Side-chain changes in a nanobody against a DUF234 protein

Target, a DUF234 domain-containing protein from an unclassified Syntrophus (possibly one domain of it): MWIAETFDQFVAAAYEEVCREKCFSLMKEGRMAFTAIGRWWDRNEEADIVALDEEGGTAWFGECKWSRNKVGIDVYEDLVRKAGLVTWRAGVRRDRFILFSRSGFTEAMTARALQDGVLLK

Starting nanobody: QVQLQESGGGLVQAGGSLRLSCAGSGRISDLAVVAWFRQAPGKEREFVSSIFFEEDIKVYRDSVKGRFTIARDNAANAVYLQMNSLKPEDTAVYYCAAMGRDDDNEYWGQGTQVTVSS

Backbone model:
Amino acid sequence: MWIAETFDQFVAAAYEEVCREKCFSLMKEGRMAFTAIGRWWDRNEEADIVALDEEGGTAWFGECKWSRNKVGIDVYEDLVRKAGLVTWRAGVRRDRFILFSRSGFTEAMTARALQDGVLLK
Amino acid sequence: QVQLQESGGGLVQAGGSLRLSCAGSGRISDLAVVAWFRQAPGKEREFVSSIFFEEDIKVYRDSVKGRFTIARDNAANAVYLQMNSLKPEDTAVYYCAAMGRDDDNEYWGQGTQVTVSS
Repeated sequence: MWIAETFDQFVAAAYEEVCREKCFSLMKEGRMAFTAIGRWWDRNEEADIVALDEEGGTAWFGECKWSRNKVGIDVYEDLVRKAGLVTWRAGVRRDRFILFSRSGFTEAMTARALQDGVLLK
Repeated sequence: QVQLQESGGGLVQAGGSLRLSCAGSGRISDLAVVAWFRQAPGKEREFVSSIFFEEDIKVYRDSVKGRFTIARDNAANAVYLQMNSLKPEDTAVYYCAAMGRDDDNEYWGQGTQVTVSS
């Protein structure tokens, strides 16, 4: 029987739904475009958000972190690695990235996001 | 420390409505999320609804969507769960719970009984 902090684990899962709602809001604002959005998994790999713009040829990859720790470059780089496993229009699509955090982002991640065009929310 | 107290439970016939309140001893604006859980006898506690304060986004268990509404009232320092179209399977002890904005502490109320008769 699962005994870990039930509330905290539930909140983390609910936060993924919150983040998907934020993606729809961003689309309404013209900052994201997609025709499909969902969770992605393949064997032992998971990404919280994969949003596909079938017309524009862009795939968005996102992680939703409900933690008191700030999100750092390690989370982003792991997400980039996972994006390389997604086969949809591999090699010809554009990859875009978005990170969501309860507690914000490290200075290093903020700087990297400006450089790479990563959305931080 | 924040202490949470539920109120508004009771006995109601199927199809009826109840409004639960979750009030805290501290300011609820200091919380990141407030959620309602429920537990029927002999069953595991289950999620009902939550509201994420910064995002102002509400989440519902599928079986209560369209029937239950969660809302906060900062002036009253409370979170409410409006429960409409109640069914016998909604019978449970309802708990409010919260997590702070700047820490991982969980706060739980003592629960309020909701009984829906057929």

The site on the target comprised helical residues from Trp2 to Val18, together with loop residues Met1, Trp66, Ser67, Arg68, Arg102 and Ser103. Numbering is sequential along each chain, not by an antibody scheme. All structures and outcomes were computed, not measured, with each gain or loss reflecting a model's assessment of the interface. Every mutant was made from, and compared with, the best nanobody so far, called the working design.

Mutant 1. The CDR1 change p.Ala32Gln gave a predicted gain. The starting nanobody had no reliable modelled placement, whereas Gln32 lay against target Trp66. The longer side chain probably reached an aromatic surface that alanine could not engage as well. This became the working design.

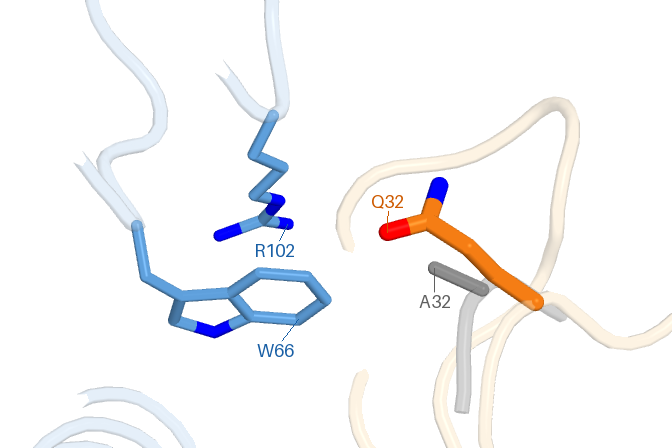
p.Ala32Gln near target Trp66 and Arg102, with the old side chain gray, the new one orange and target residues blue. In every panel, a dashed line is a polar contact in that particular model; the text goes by what most predictions agree on, which may be fewer bonds.

Mutant 2. With p.Ser50Trp + p.Met99Ile + p.Asp104Trp + p.Glu106Lys, the modelled interaction got stronger. In CDR2, Trp50 packed against target Ala14, which serine had only grazed. In CDR3, Ile99 kept target Phe7 and exchanged Arg102 for Trp66, while Trp104 spread across target Trp66, Ser67, Arg68 and Arg102. Lys106 replaced a like-charge encounter with target Asp8 by a salt bridge. The whole nanobody also shifted, so no single change could be credited. All four were carried forward.

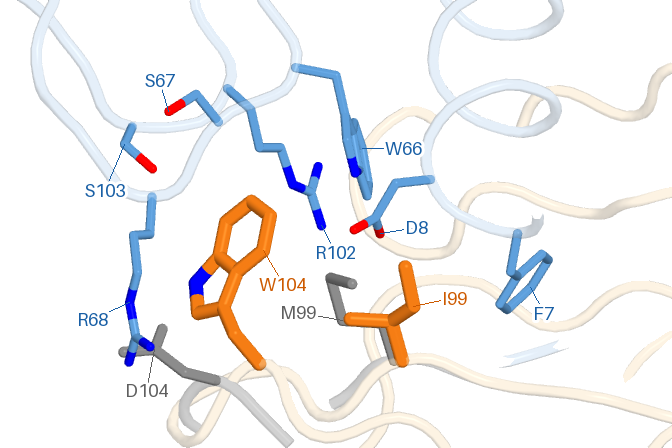
p.Asp104Trp and p.Met99Ile near target Phe7, Trp66, Arg68 and Arg102.

Mutant 3. The reversion p.Trp104Asp caused a large predicted loss. Without the indole that had covered the target's Trp66 to Arg68 loop and Arg102, the nanobody could not be placed reliably. Broad packing evidently suited this patch better than a small acid, despite its arginines.

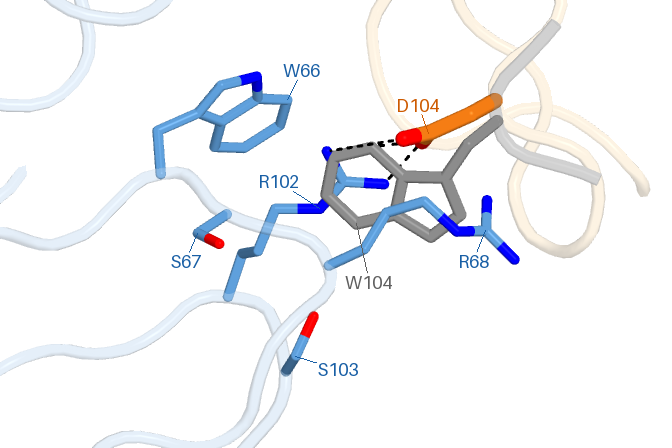
p.Trp104Asp near target Trp66, Ser67, Arg68 and Arg102.

Mutant 4. In CDR3, p.Asp103Leu was predicted to be severely damaging. Asp103 had only brushed target Arg68, yet its replacement left the binding mode uncertain. So small a contact did not explain the result.

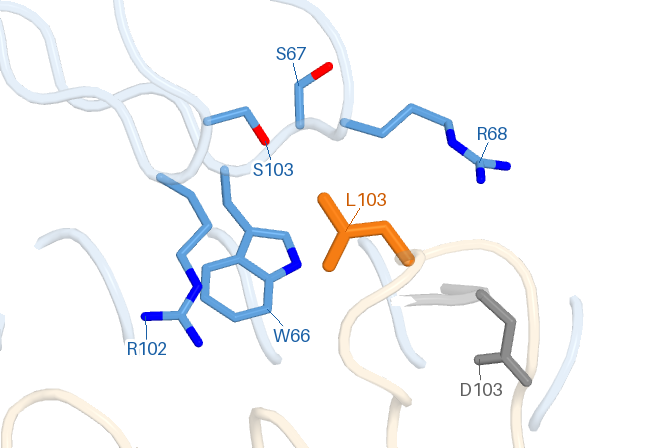
p.Asp103Leu laid onto the earlier design's pose, near target Trp66, Arg68 and Arg102.

Mutant 5. At the same position, p.Asp103Gly ranked far worse, again without a dependable pose. Since glycine and leucine both fared badly, excess bulk was an unlikely common cause. Aspartate may have supported the shape of CDR3 or offered a useful charge near target Arg68.

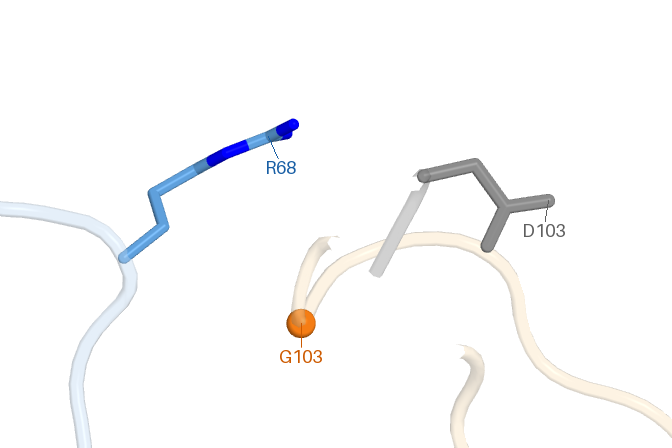
p.Asp103Gly laid onto the earlier design's pose, near target Arg68.

Mutant 6. The CDR2 change p.Phe52Tyr was computed to be unfavorable. Phe52 had nestled among target Val11, Ala14, Tyr15, Val18 and Trp66, but tyrosine retained only Tyr15 and Val18. This largely nonpolar hollow apparently had little room for an added hydroxyl.

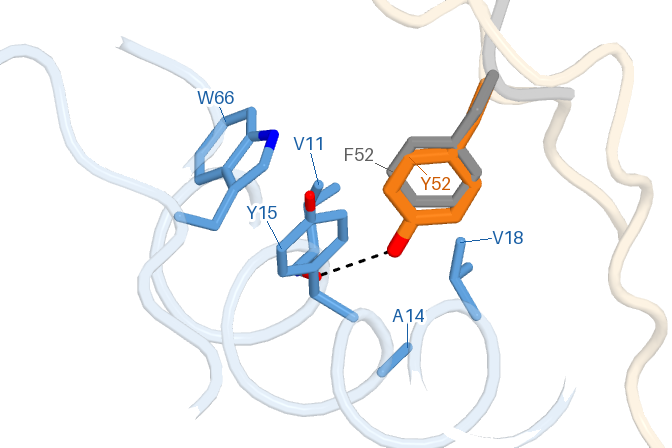
p.Phe52Tyr among target Val11, Ala14, Tyr15, Val18 and Trp66.

Mutant 7. For p.Val33Trp + p.Phe52Tyr + p.Trp104Tyr + p.Lys106Tyr, the modelled interaction became much weaker. No reliable pose remained. The set enlarged a valine lying against target Val11 and Trp66, shrank the ring at binder position 104 and removed the charge paired with target Asp8. Only Tyr52 had been tested alone, so the loss could not be apportioned.

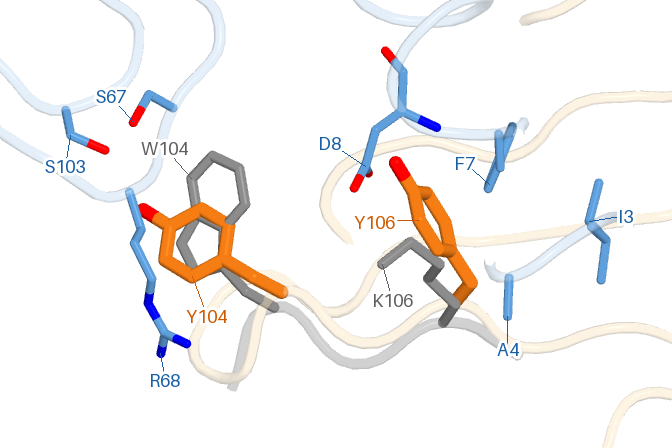
p.Lys106Tyr and p.Trp104Tyr laid onto the earlier design's pose, near target Phe7, Asp8, Ser67 and Arg68.

Mutant 8. The change p.Phe52Val brought a predicted loss. Valine gave up all of the ring's packing and merely skimmed target Arg102. Hydrophobicity alone seemed insufficient here without the size and shape of phenylalanine.

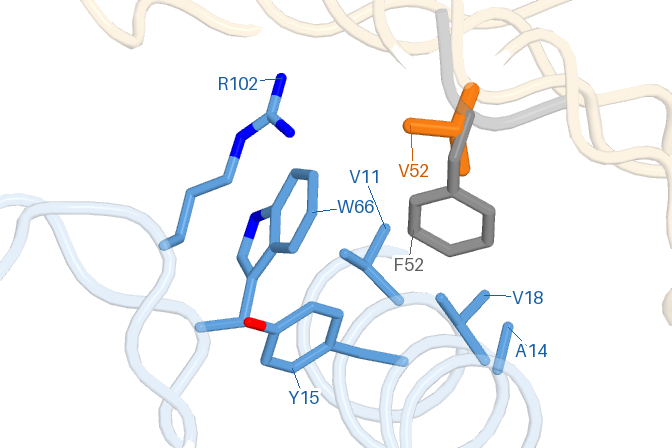
p.Phe52Val near target Val11, Tyr15, Val18, Trp66 and Arg102.

Mutant 9. The combination p.Phe52Leu + p.Glu54Asp + p.Ala97Val + p.Asp103Glu ranked far worse and could not be docked with confidence. It removed the ring at binder position 52, shortened an acid paired with target Arg102, added bulk against target Ile3 and Phe7, and lengthened the sensitive Asp103. Each change looked conservative, but any could have contributed.

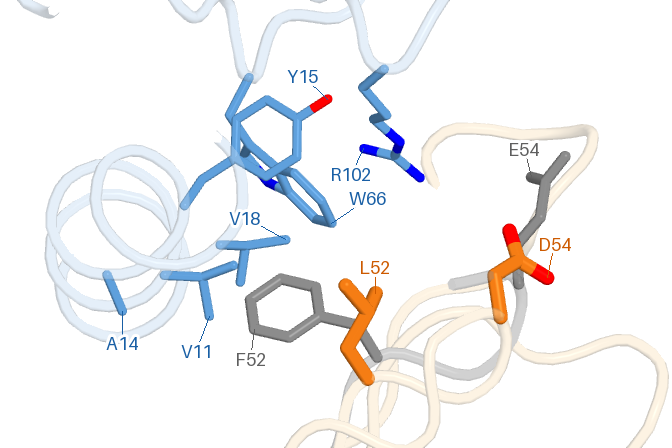
p.Phe52Leu and p.Glu54Asp near target Tyr15, Val18, Trp66 and Arg102.

Mutant 10. In CDR3, p.Asp102Ile was predicted to be tolerated, with no clear gain. Neither side chain made a lasting contact with the target, which probably explained why such different chemistry mattered so little. The working design kept aspartate.

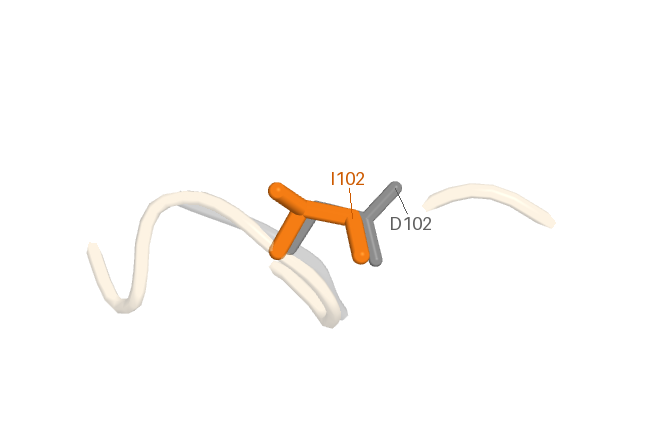
p.Asp102Ile, with no target residue close enough to be drawn.

Mutant 11. With p.Ala97Gly, the modelled interaction was essentially unchanged. The methyl group of this CDR3 alanine had rested on target Ile3 and Phe7, whereas glycine scarcely reached Phe7. That packing appeared dispensable, although alanine was retained.

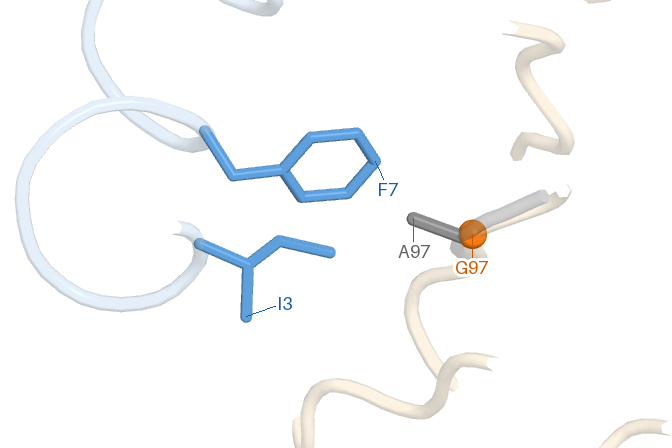
p.Ala97Gly beside target Ile3 and Phe7.

Mutant 12. The set p.Gln32Ala + p.Glu55Asp + p.Trp104Asp + p.Lys106Glu produced a large predicted loss. The nanobody no longer had a well-defined placement. Gln32 had hydrogen-bonded to target Arg102, Glu55 had formed a salt bridge with it, and Lys106 had paired with target Asp8. Removing Trp104 had already caused a loss of this kind alone, so the cost of the others remained unknown.

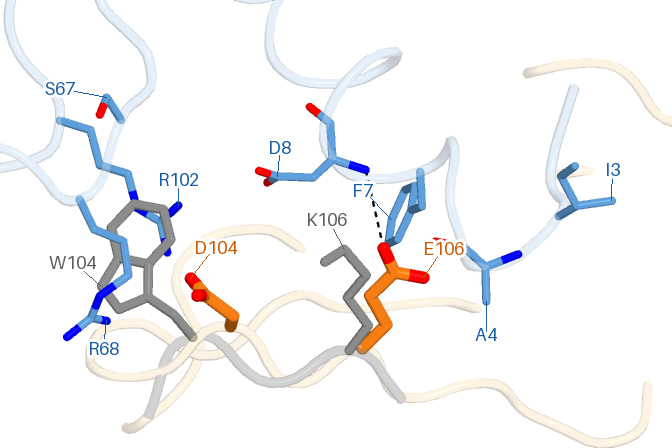
p.Lys106Glu and p.Trp104Asp near target Phe7, Asp8, Arg68 and Arg102.

Mutant 13. The CDR2 change p.Ile57Ala was predicted to be strongly advantageous. Isoleucine had touched target Val18 and Glu21, and alanine kept only Val18. Elsewhere, binder Glu55 gained packing on target Tyr15 and binder Phe47 on target Trp2, although binder Glu54 lost its salt bridge to Arg102. Removing a bulky nonpolar group from beside a target acid may have let the nanobody settle better along the helix. This became the working design.

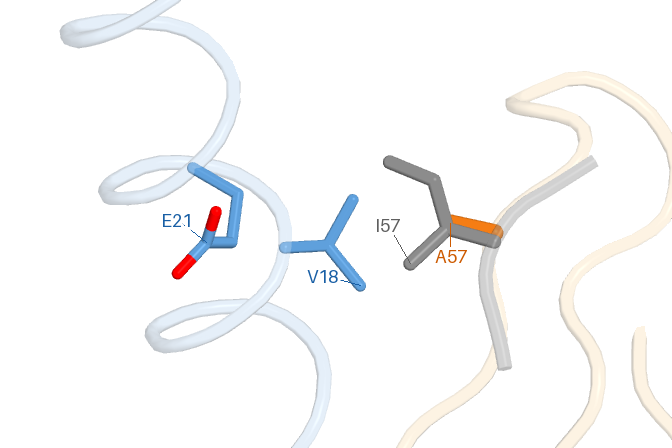
p.Ile57Ala beside target Val18 and Glu21.

Mutant 14. In CDR3, p.Ala98Leu was computed to be highly unfavorable. Both residues only grazed target Phe7, so direct contacts offered little explanation. Binder Gln32 lost its packing on target Arg102, hinting that the extra bulk disturbed neighboring loops.

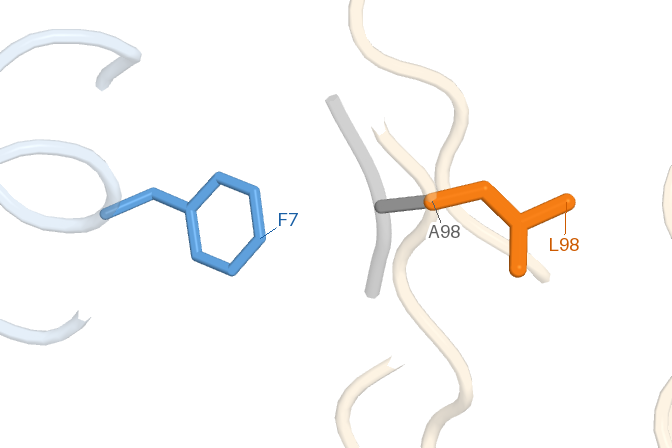
p.Ala98Leu near target Phe7.

Mutant 15. The CDR2 change p.Glu55Trp ranked worse. Glutamate had packed against target Tyr15 and Val18. Tryptophan kept Val18 and reached target Lys22 and Phe100, but lost Tyr15, while binder Val33 and Val59 lost their helix contacts. The large ring may have displaced more useful packing than it supplied.

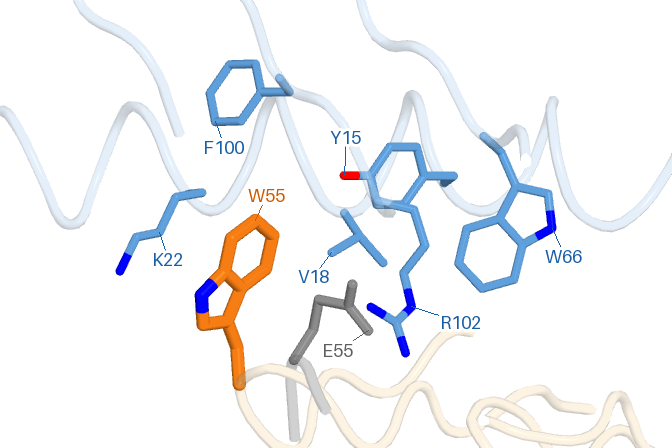
p.Glu55Trp near target Tyr15, Val18, Lys22 and Phe100.

Mutant 16. With p.Val33Tyr in CDR1, the modelled interaction got far weaker. Tyrosine kept valine's contacts with target Val11 and Trp66 and added Phe7. However, binder Ala35, Phe37 and Phe47 lost target Phe7, Ile3 and Trp2, respectively. The ring probably acted as a wedge where a compact side chain fitted better.

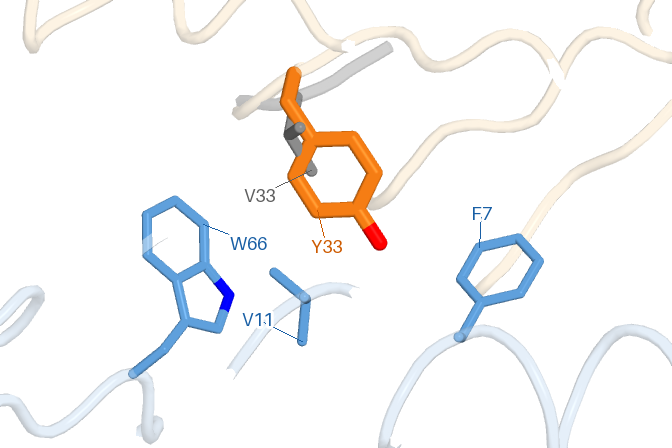
p.Val33Tyr against target Phe7, Val11 and Trp66.

Mutant 17. The reversions p.Gln32Ala + p.Ile99Met + p.Trp104Asp + p.Lys106Glu together gave a predicted loss. Ala32 lacked the hydrogen bond to target Arg102, Met99 exchanged target Val11 for Trp66, and Glu106 put a negative charge beside target Asp8. Asp104 formed a salt bridge with Arg102 in place of tryptophan's broad packing. A pose survived this time, perhaps helped by Ala57, but the new ion pair did not offset the combined losses.

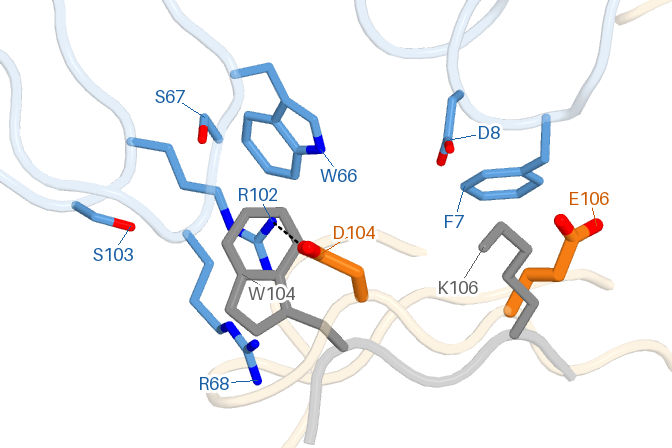
p.Trp104Asp and p.Lys106Glu near target Phe7, Asp8, Trp66 and Arg102.

Mutant 18. The change p.Lys106Leu was computed to be about neutral. Leucine gave up the salt bridge to target Asp8, kept packing on Ala4 and Phe7, and added Ile3. The bridge therefore seemed replaceable by nonpolar contact. The working design kept lysine.

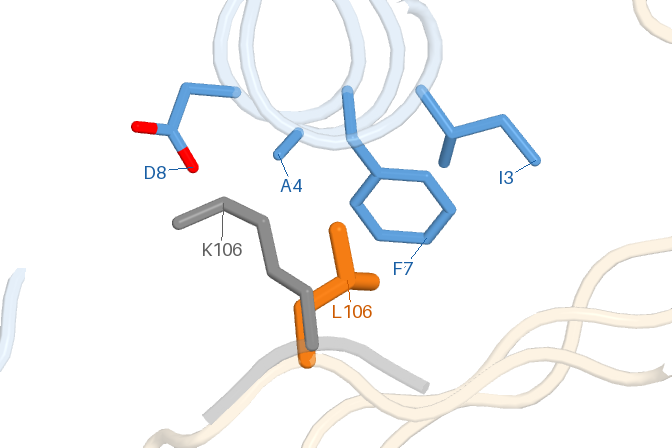
p.Lys106Leu near target Ile3, Ala4, Phe7 and Asp8.

Mutant 19. Repeated in the Ala57 background, p.Phe52Val was predicted to be severely damaging. Valine retained target Trp66 but left Val11, Ala14, Tyr15 and Val18, and binder Phe37 and Phe47 lost target Trp2. Filling this hollow thus appeared important in both backgrounds.

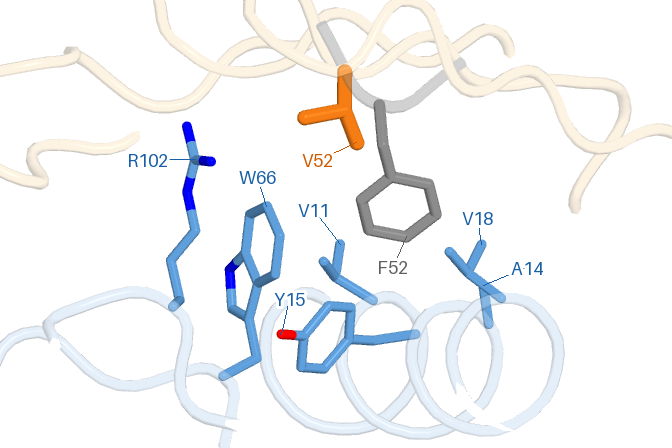
p.Phe52Val near target Val11, Ala14, Tyr15, Val18 and Trp66.

The best design overall was mutant 13, carrying p.Ala32Gln + p.Ser50Trp + p.Ile57Ala + p.Met99Ile + p.Asp104Trp + p.Glu106Lys. It ranked far better than the start, and its interface was predicted with confidence.

Final nanobody: QVQLQESGGGLVQAGGSLRLSCAGSGRISDLQVVAWFRQAPGKEREFVSWIFFEEDAKVYRDSVKGRFTIARDNAANAVYLQMNSLKPEDTAVYYCAAIGRDDWNKYWGQGTQVTVSS

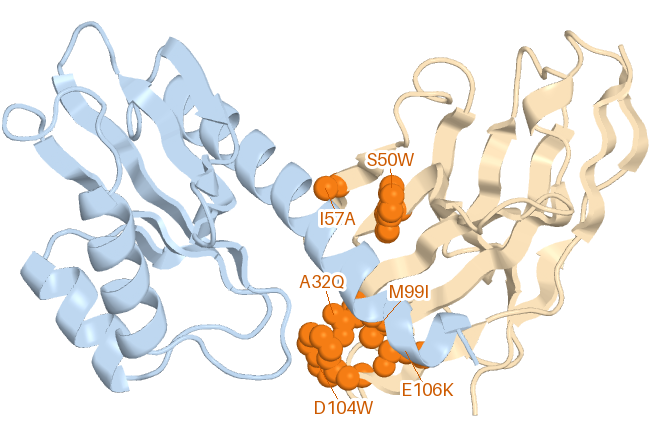
The whole final complex, with the target pale blue, the binder pale orange and side chains that differ from the start shown as orange spheres.

The predictions favored a binder that covered the target's nonpolar helical face and the adjoining loops. Binder Phe52 filled the hollow between the helix and Trp66, Trp104 lay across Trp66 to Arg68 and Arg102, and Gln32 packed on Trp66 while hydrogen-bonding to Arg102. Framework Phe37, Arg45, Phe47 and Trp108 covered the target's N-terminal end, while binder Trp50 and Ile99 added helix packing, though none of these was tested alone.

Around those anchors, the predictions favored compact side chains at binder positions 33, 57 and 98, aspartate at 103, and glutamate over tryptophan at 55. Position 106 accepted lysine or leucine, while an acid there faced target Asp8 and was probably best avoided. Positions 97 and 102 allowed some latitude. The clearest things to avoid were altering the rings at 52 and 104, replacing Asp103, and adding bulk that gained local contacts at the expense of the overall fit.